Engineer: The target is an archaeal Trm112p-like protein: MNKKMMNILACPIDKHFPLEIFESKMKDDVVVEGALYCTDCSRFYPIIEEIPIMLPDELRDKKQDIDFLNNNQEKLPEKIIKQASPWHL

The starting nanobody, numbered sequentially along its chain, is: QVQLVESGGGSVQAGGSLRLSCAASGYTSNILLYGWFRQAPGKEREGVAALDVYGGSTYYADSVKGRFTVSLDNAKNTVYLQMNSLKPEDTALYYCAASRYAFVDELPPEGYLYWGQGTQVTVSA

Predicted starting complex, target first:
């Protein structure tokens, strides 16, 4: 994900802006893996292979998201790993 | 992959109406927004209308508010643009686009990932 996208992205649930971004893996200016976070609804949105996955809860894949959190738990903050919506570790 | 195919363009006199269609195919389940854009000769592409797939909210450029209506038929994966009270300045190539993201402003073209080839709308005085 190009970080310039942070200037236009809003939370798909409550339209909160701006979102917070946390990087797990970078390639130059591109976030390869990381998370977006909405401070209003406490939802996280994974960034996988440069793509932010910003879906409503009913379209999220819980197993995939839990696997993502496990794989990133040492690089992402506890408010995402242990406390975020729609689910956490 | 998402494919978008526009249809319904044509020629009409000022004050007339047209209905554009955009058939979406492929993996459409994660699309959050459909948008309509237009580009007149010698001008930059501009956002016209957008529709939030799951919330049902619609968004319009000021130049088309009250005249244009965007809608979605989920069963057919088809987005429509009803254009009423057409003016010569509405003459343009009209594009359908799709996004996986929500935006602060729903009409920025840089947020849209998938684009159709366009359909021409010509409004004569």
């Amino acid at each position: 994900m190009n970080k310039k996208m942070m200037n236009i992205l809003a939370c798909p649930i409550d339209k909160h802006f701006p979102l917070e971004i946390f990087e797990s893996k970078m390639k130059d200016d591109v976030v390869v893996e990381g998370a977006l976070y909405c401070t209003d609804c406490s939802r996280f949105y994974p960034i996988i292979e440069e793509i932010p996955i910003m879906l409503p809860d009913e379209l999220r894949d819980k197993k995939q998201d839990i696997d993502f959190l496990n794989n990133n738990q040492e690089k992402l903050p506890e408010k995402i790993i242990k406390q975020a919506s729609p689910w956490h570790l | 992959q998402v494919q978008l195919v526009e249809s319904g363009g044509g020629s009409v006199q000022a004050g007339g109406s047209l209905r554009l269609s955009c058939a979406a195919s492929g993996y459409t389940s994660n699309i959050l927004l459909y948008g309509w854009f237009r580009q007149a000769p010698g001008k930059e592409r501009e956002g016209v209308a957008a529709l939030d797939v799951y919330g049902g909210s619609t968004y319009y450029a000021d130049s088309v508010k009250g005249r244009f209506t965007v809608s979605l038929d989920n069963a057919k994966n088809t987005v429509y643009l009803q254009m009423n009270s057409l003016k010569p300045e509405d003459t343009a190539l009209y594009y359908c686009a799709a996004s996986r993201y929500a935006f602060v402003d729903e009409l920025p073209p840089e947020g849209y990932l998938y684009w159709g080839q366009g359909t021409q709308v010509t409004v004569s005085a």

Analyst: All structures and binding outcomes here are computed predictions rather than measurements.

Engineer: What does Asn30Glu+Tyr101Ile do to the binder?

Analyst: Predicted affinity decreases, so the starting design remains the reference. The substitutions add a negative charge to CDR1 and remove an aromatic ring from CDR3, but neither design is placed on the target reliably enough for contacts to explain the loss.

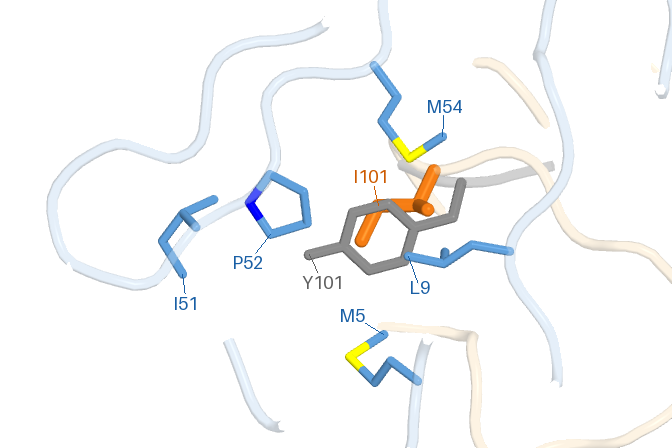
Tyr101Ile is shown with the old side chain gray, the new one orange, and target Met5, Leu9, Pro52 and Met54 blue. Throughout, dashed lines are the polar contacts of just the one model drawn; the text counts only contacts that most of the models share.

Engineer: And Leu32Thr+Phe103Asp?

Analyst: Predicted binding is reduced. Hydrophobic side chains in CDR1 and CDR3 become polar, which might remove useful packing surface, though the binding arrangement is uncertain before and after.

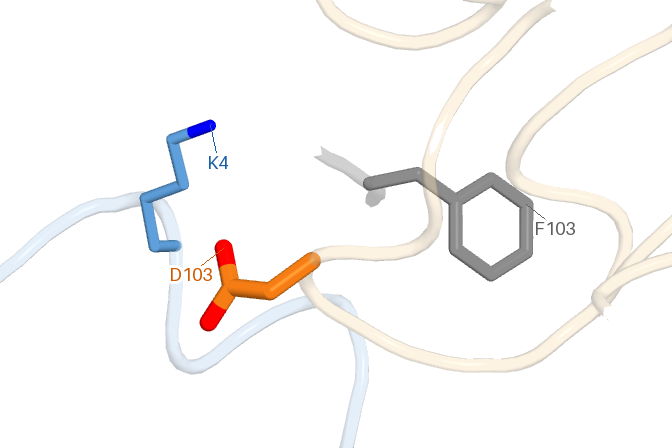
Phe103Asp appears near target Lys4, with the old binder laid onto the new pose.

Engineer: What about Tyr54Val+Phe103Ala?

Analyst: This mutant lowers predicted affinity too. CDR2 and CDR3 each lose an aromatic ring, but without a dependable pose, no particular contact can be blamed.

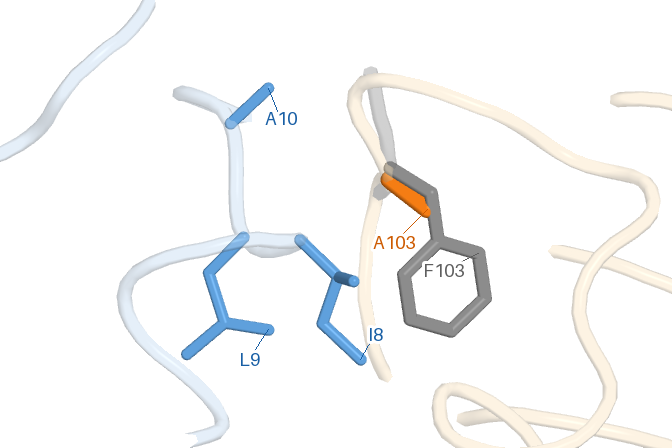
Phe103Ala is drawn with target Ile8, Leu9 and Ala10.

Engineer: How does Tyr101Met+Gly111Glu fare?

Analyst: Predicted affinity decreases, and the starting design stays the reference. CDR3 trades a ring for a flexible chain and gains an acid. Its position on the target is still unresolved, leaving the cause open.

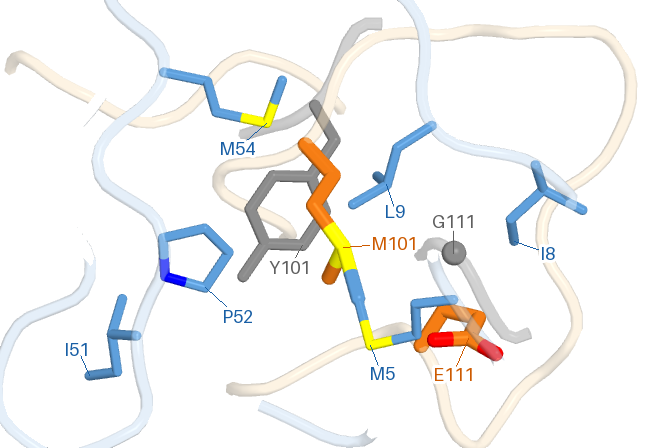
Tyr101Met+Gly111Glu is shown with target Met5, Ile8, Leu9, Pro52 and Met54.

Engineer: What happens with Gly55Arg?

Analyst: Predicted affinity increases greatly, and this mutant becomes the reference. The complex now has a well-defined pose, with Arg55 in CDR2 resting against target Lys15. Both are positively charged, so that contact hardly explains such a gain. Their long hydrocarbon stems can pack together, and replacing a flexible glycine may steady the loop, but these are inferences.

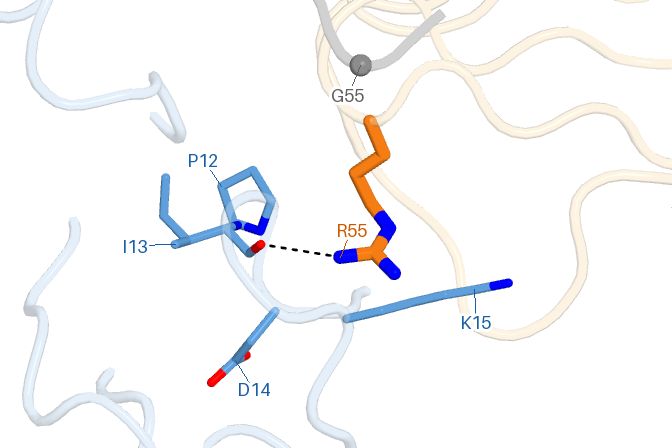
Gly55Arg appears beside target Pro12, Ile13, Asp14 and Lys15.

Engineer: From there, what does Arg55Gln+Gly111Asp do?

Analyst: Predicted binding is sharply reduced. Gln55 exchanges the packing against target Lys15 for a hydrogen bond to the backbone of target Ile13, while binder Tyr54 leaves Ile13 and hydrogen-bonds to target Glu58. In CDR3, Asp111 presses against target Ile8, which glycine only grazes. A charge against that hydrophobic side chain may be costly, as may losing the arginine.

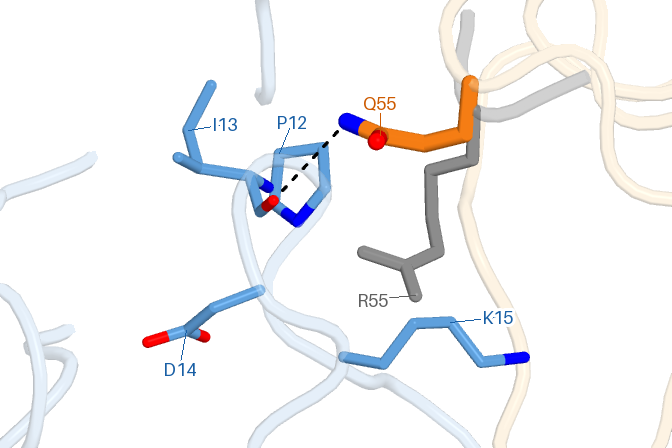
Arg55Gln is drawn with target Pro12, Ile13, Asp14 and Lys15.

Engineer: And Arg55Ile+Gly111Glu?

Analyst: Again there is a large decrease in predicted affinity. Ile55 still lies against target Lys15, but Glu111 brings an acid onto target Ile8. Binder Asn30 loses target Leu55, and a hydrogen bond to Lys15 passes from binder Tyr59 to the backbone of binder Phe103. Either substitution could be responsible.

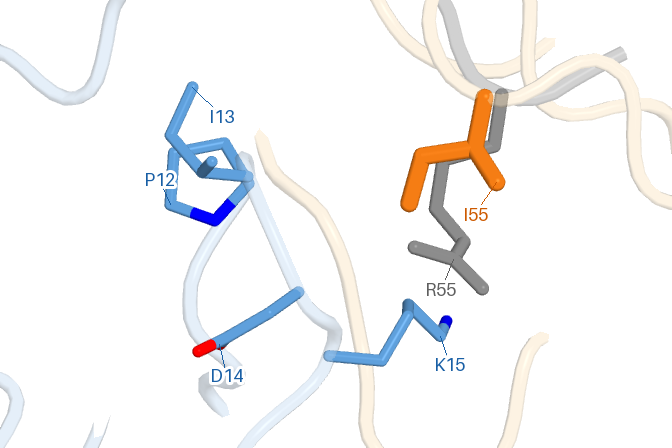
Arg55Ile is shown beside target Pro12, Ile13, Asp14 and Lys15.

Engineer: What comes of Tyr101Leu+Glu110Leu?

Analyst: Predicted binding is essentially unchanged, so neither substitution is kept. Tyr101 covers a hydrophobic target patch of Met5, Leu9, Pro52 and Met54, of which leucine reaches only Leu9 and Met54. Leu110 meets target Ile8 as glutamate does, and binder Leu32 shifts from target Pro56 to Met54. Small gains and losses may cancel.

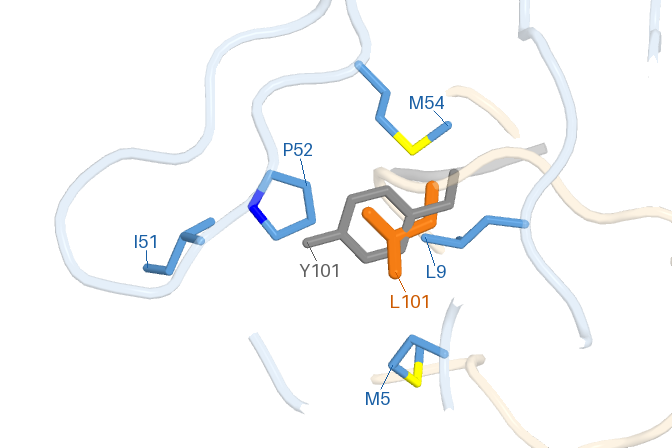
Tyr101Leu appears with target Met5, Leu9, Pro52 and Met54.

Engineer: How about Tyr54Leu+Phe103Trp?

Analyst: Predicted affinity falls steeply. Tyr54 spans target Ile13 and Pro56, whereas leucine keeps only Pro56. Trp103 adds target Met5 to the Ile8 and Leu9 that phenylalanine touches, and binder Arg55 gains a hydrogen bond to the backbone of target Pro12. However, binder Asn30 and Leu32 lose target Leu55 and Pro56, respectively. The bulkier ring or the smaller residue at 54 may unsettle the fit.

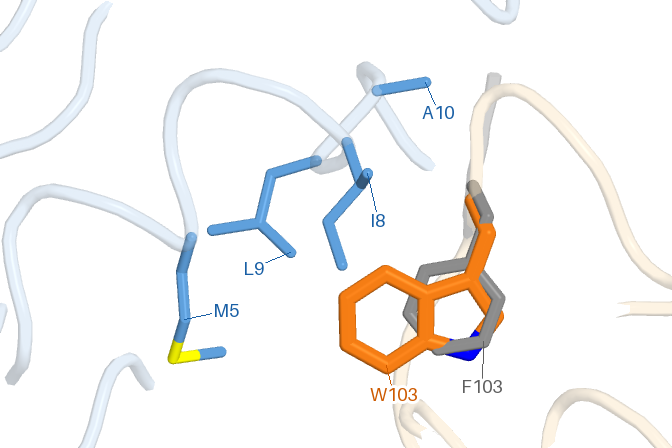
Phe103Trp is drawn with target Met5, Ile8, Leu9 and Ala10.

Engineer: What does Asn30Gly+Tyr101Trp give?

Analyst: Predicted binding is improved, making this the reference. Trp101 covers the same hydrophobic patch as tyrosine and adds a hydrogen bond to the backbone of target Pro52. Gly30 only brushes target Leu55 and Leu59, where asparagine sits against Leu55. Binder Leu32 gains target Met54, while binder Tyr59 loses its bond to target Lys15. A broad indole ring plausibly suits the patch, though glycine may share the credit.

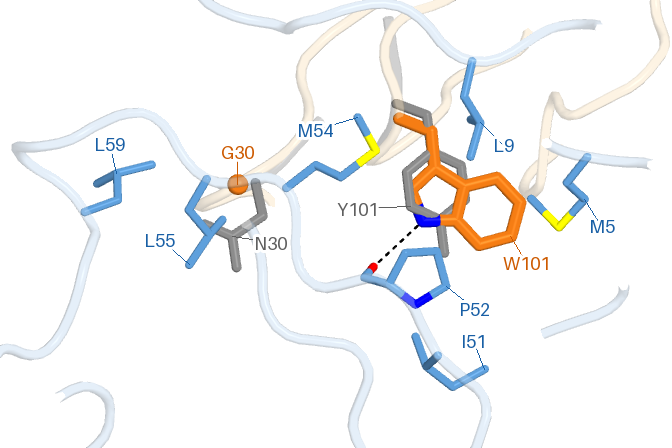
Asn30Gly+Tyr101Trp is shown with target Met5, Leu9, Pro52, Met54, Leu55 and Leu59.

Engineer: And Glu106Ile+Glu110Asp?

Analyst: Predicted affinity decreases greatly, and the pose becomes unreliable. In the reference CDR3, Glu106 forms a salt bridge with target Lys15, and Glu110 leans on target Ile8. Isoleucine cannot pair with a charge, and aspartate has less reach, so both substitutions could contribute.

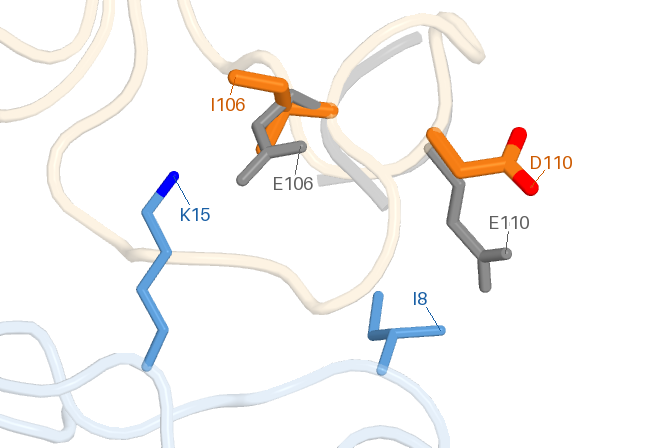
Glu106Ile+Glu110Asp appears with target Ile8 and Lys15.

Engineer: What is the effect of Arg55Ile+Phe103Val?

Analyst: It reduces predicted binding. Ile55 preserves the contact with target Lys15, but Val103 gives up phenylalanine's packing against target Ile8 and Leu9, gaining a hydrogen bond from its backbone to Lys15. Binder Leu32 also loses target Met54. Valine may be too short here, or isoleucine a poor stand-in for arginine.

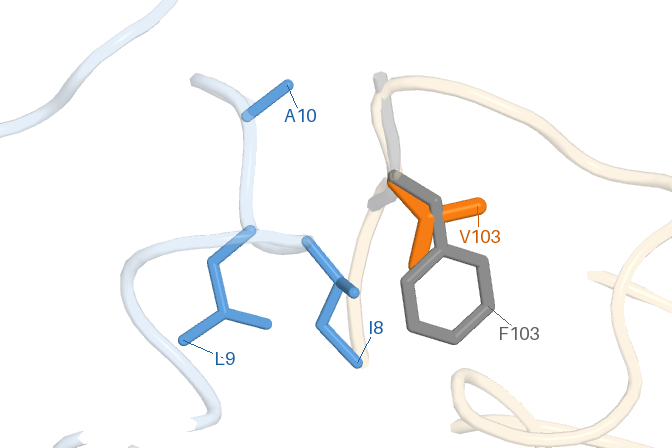
Phe103Val is drawn beside target Ile8, Leu9 and Ala10.

Engineer: How does Ser29Ile+Glu106Phe compare?

Analyst: Predicted binding is much reduced, with no trustworthy placement on the target. Ser29 in CDR1 only skims target Leu59, whereas Glu106 supplies the salt bridge to target Lys15. Both mutants lacking that glutamate lose a defined pose, which suggests it is an anchor, although neither changes it alone.

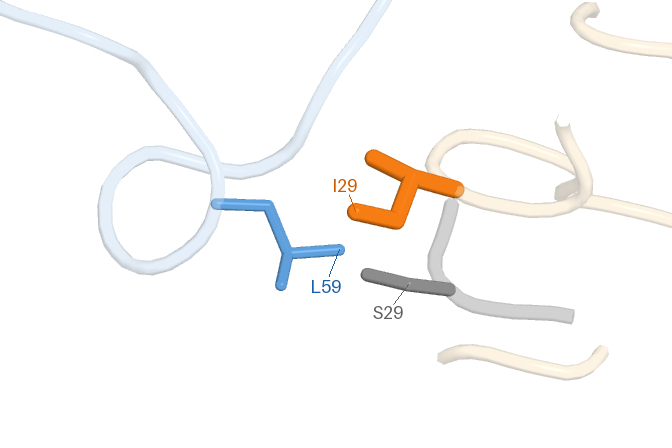
Ser29Ile is shown with target Leu59.

Engineer: What about Ser99Ala+Phe103Leu?

Analyst: Predicted affinity increases, and both CDR3 substitutions join the reference. Neither serine nor alanine at 99 touches the target consistently. Leu103 keeps target Ile8 but loses Leu9, binder Leu32 loses target Met54, and binder Trp101 loses its hydrogen bond to target Pro52. These contacts do not explain the gain, which might come from the loop's own shape or stability.

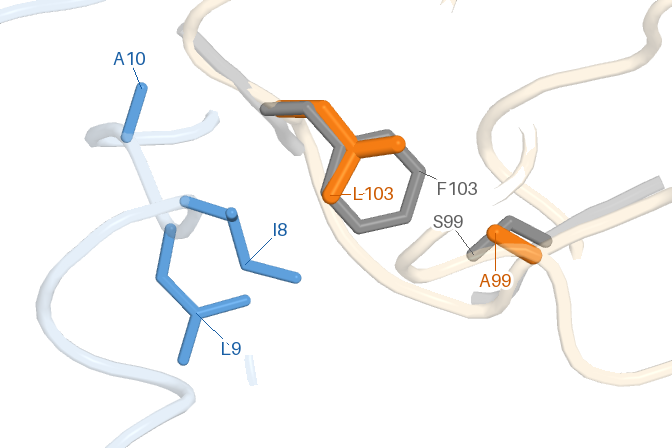
Ser99Ala+Phe103Leu appears with target Ile8, Leu9 and Ala10.

Engineer: And Arg55Leu+Trp101Tyr?

Analyst: Predicted binding is reduced. Leu55 still touches target Lys15 and removes the close pairing of positive charges, and the backbone of binder Leu103 gains a hydrogen bond to that lysine. Tyr101 keeps target Met5, Leu9 and Met54 but here misses Pro52. Less coverage of the patch could account for the decline, as could losing arginine.

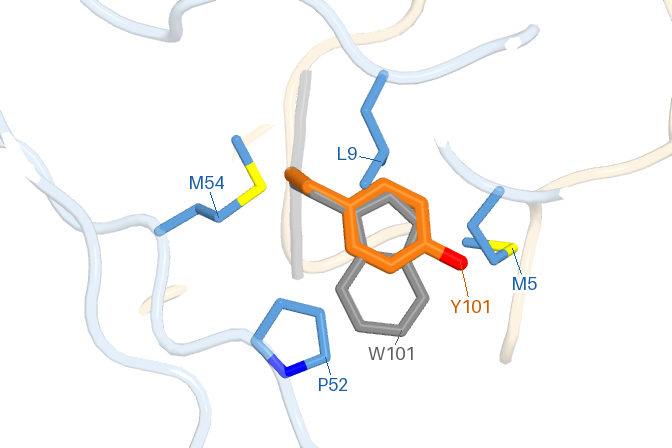
Trp101Tyr is drawn with target Met5, Leu9, Pro52 and Met54.

Engineer: What does Val104Pro do?

Analyst: Predicted affinity drops sharply, so the reference stands. Val104 in CDR3 nestles against target Ile8 and Phe17, and its backbone hydrogen-bonds to the backbone of Ile8. Proline retains both packing contacts but loses the bond. Its lack of an amide hydrogen is the likely cause, perhaps along with strain from its ring.

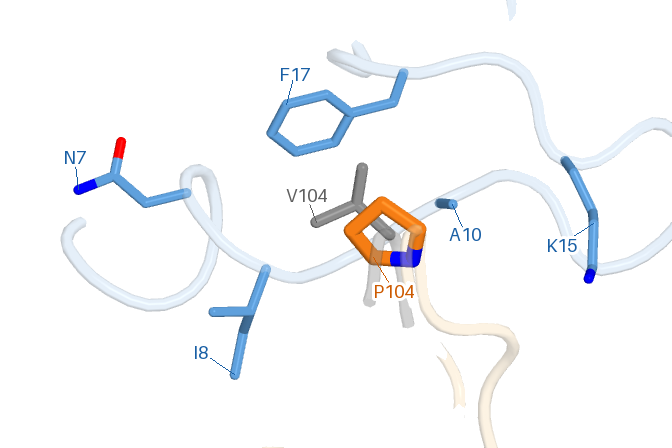
Val104Pro is shown with target Asn7, Ile8, Ala10, Lys15 and Phe17.

Engineer: Which design comes out best overall?

Analyst: The one carrying Asn30Gly+Gly55Arg+Ser99Ala+Tyr101Trp+Phe103Leu, with a confidently modelled interface and far higher predicted affinity than the start: QVQLVESGGGSVQAGGSLRLSCAASGYTSGILLYGWFRQAPGKEREGVAALDVYRGSTYYADSVKGRFTVSLDNAKNTVYLQMNSLKPEDTALYYCAAARWALVDELPPEGYLYWGQGTQVTVSA

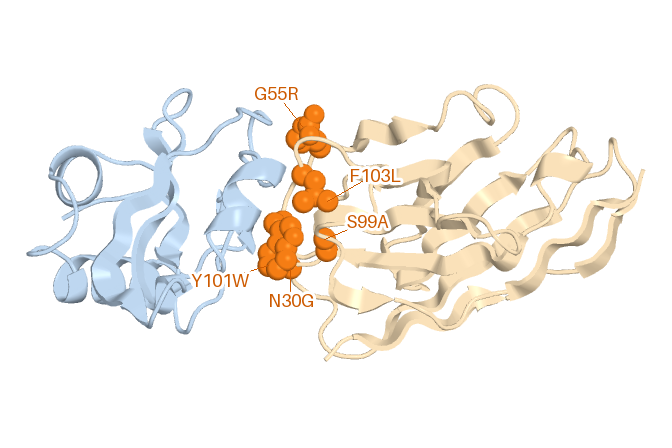
The whole final complex is shown with the target pale blue, the binder pale orange, and side chains that differ from the start as orange spheres.

Engineer: What does this target want from a binder?

Analyst: The predictions favor a CDR3 that pairs backbone to backbone with the target, binder Ala102 with target Ala10 and binder Val104 with target Ile8. Around those bonds, they favor a large hydrophobic side chain at binder 101, tryptophan in the best design, over target Met5, Leu9, Pro52 and Met54, and glutamate at 106 opposite target Lys15. Binder Leu103 and Glu110 lie against target Ile8, although the charge at 110 appears dispensable.

Outside CDR3, binder Tyr54 spans target Ile13 and Pro56, and binder Leu32 adds hydrophobic contact with that proline. Arginine at 55 gives the only predicted gain traceable to a single substitution, despite its like-charged neighbor.

The predictions argue most directly against proline at 104. Less certainly, because the substitutions come in pairs, they disfavor removing Glu106, shrinking Tyr54, and placing an acid at binder 111 beside target Ile8.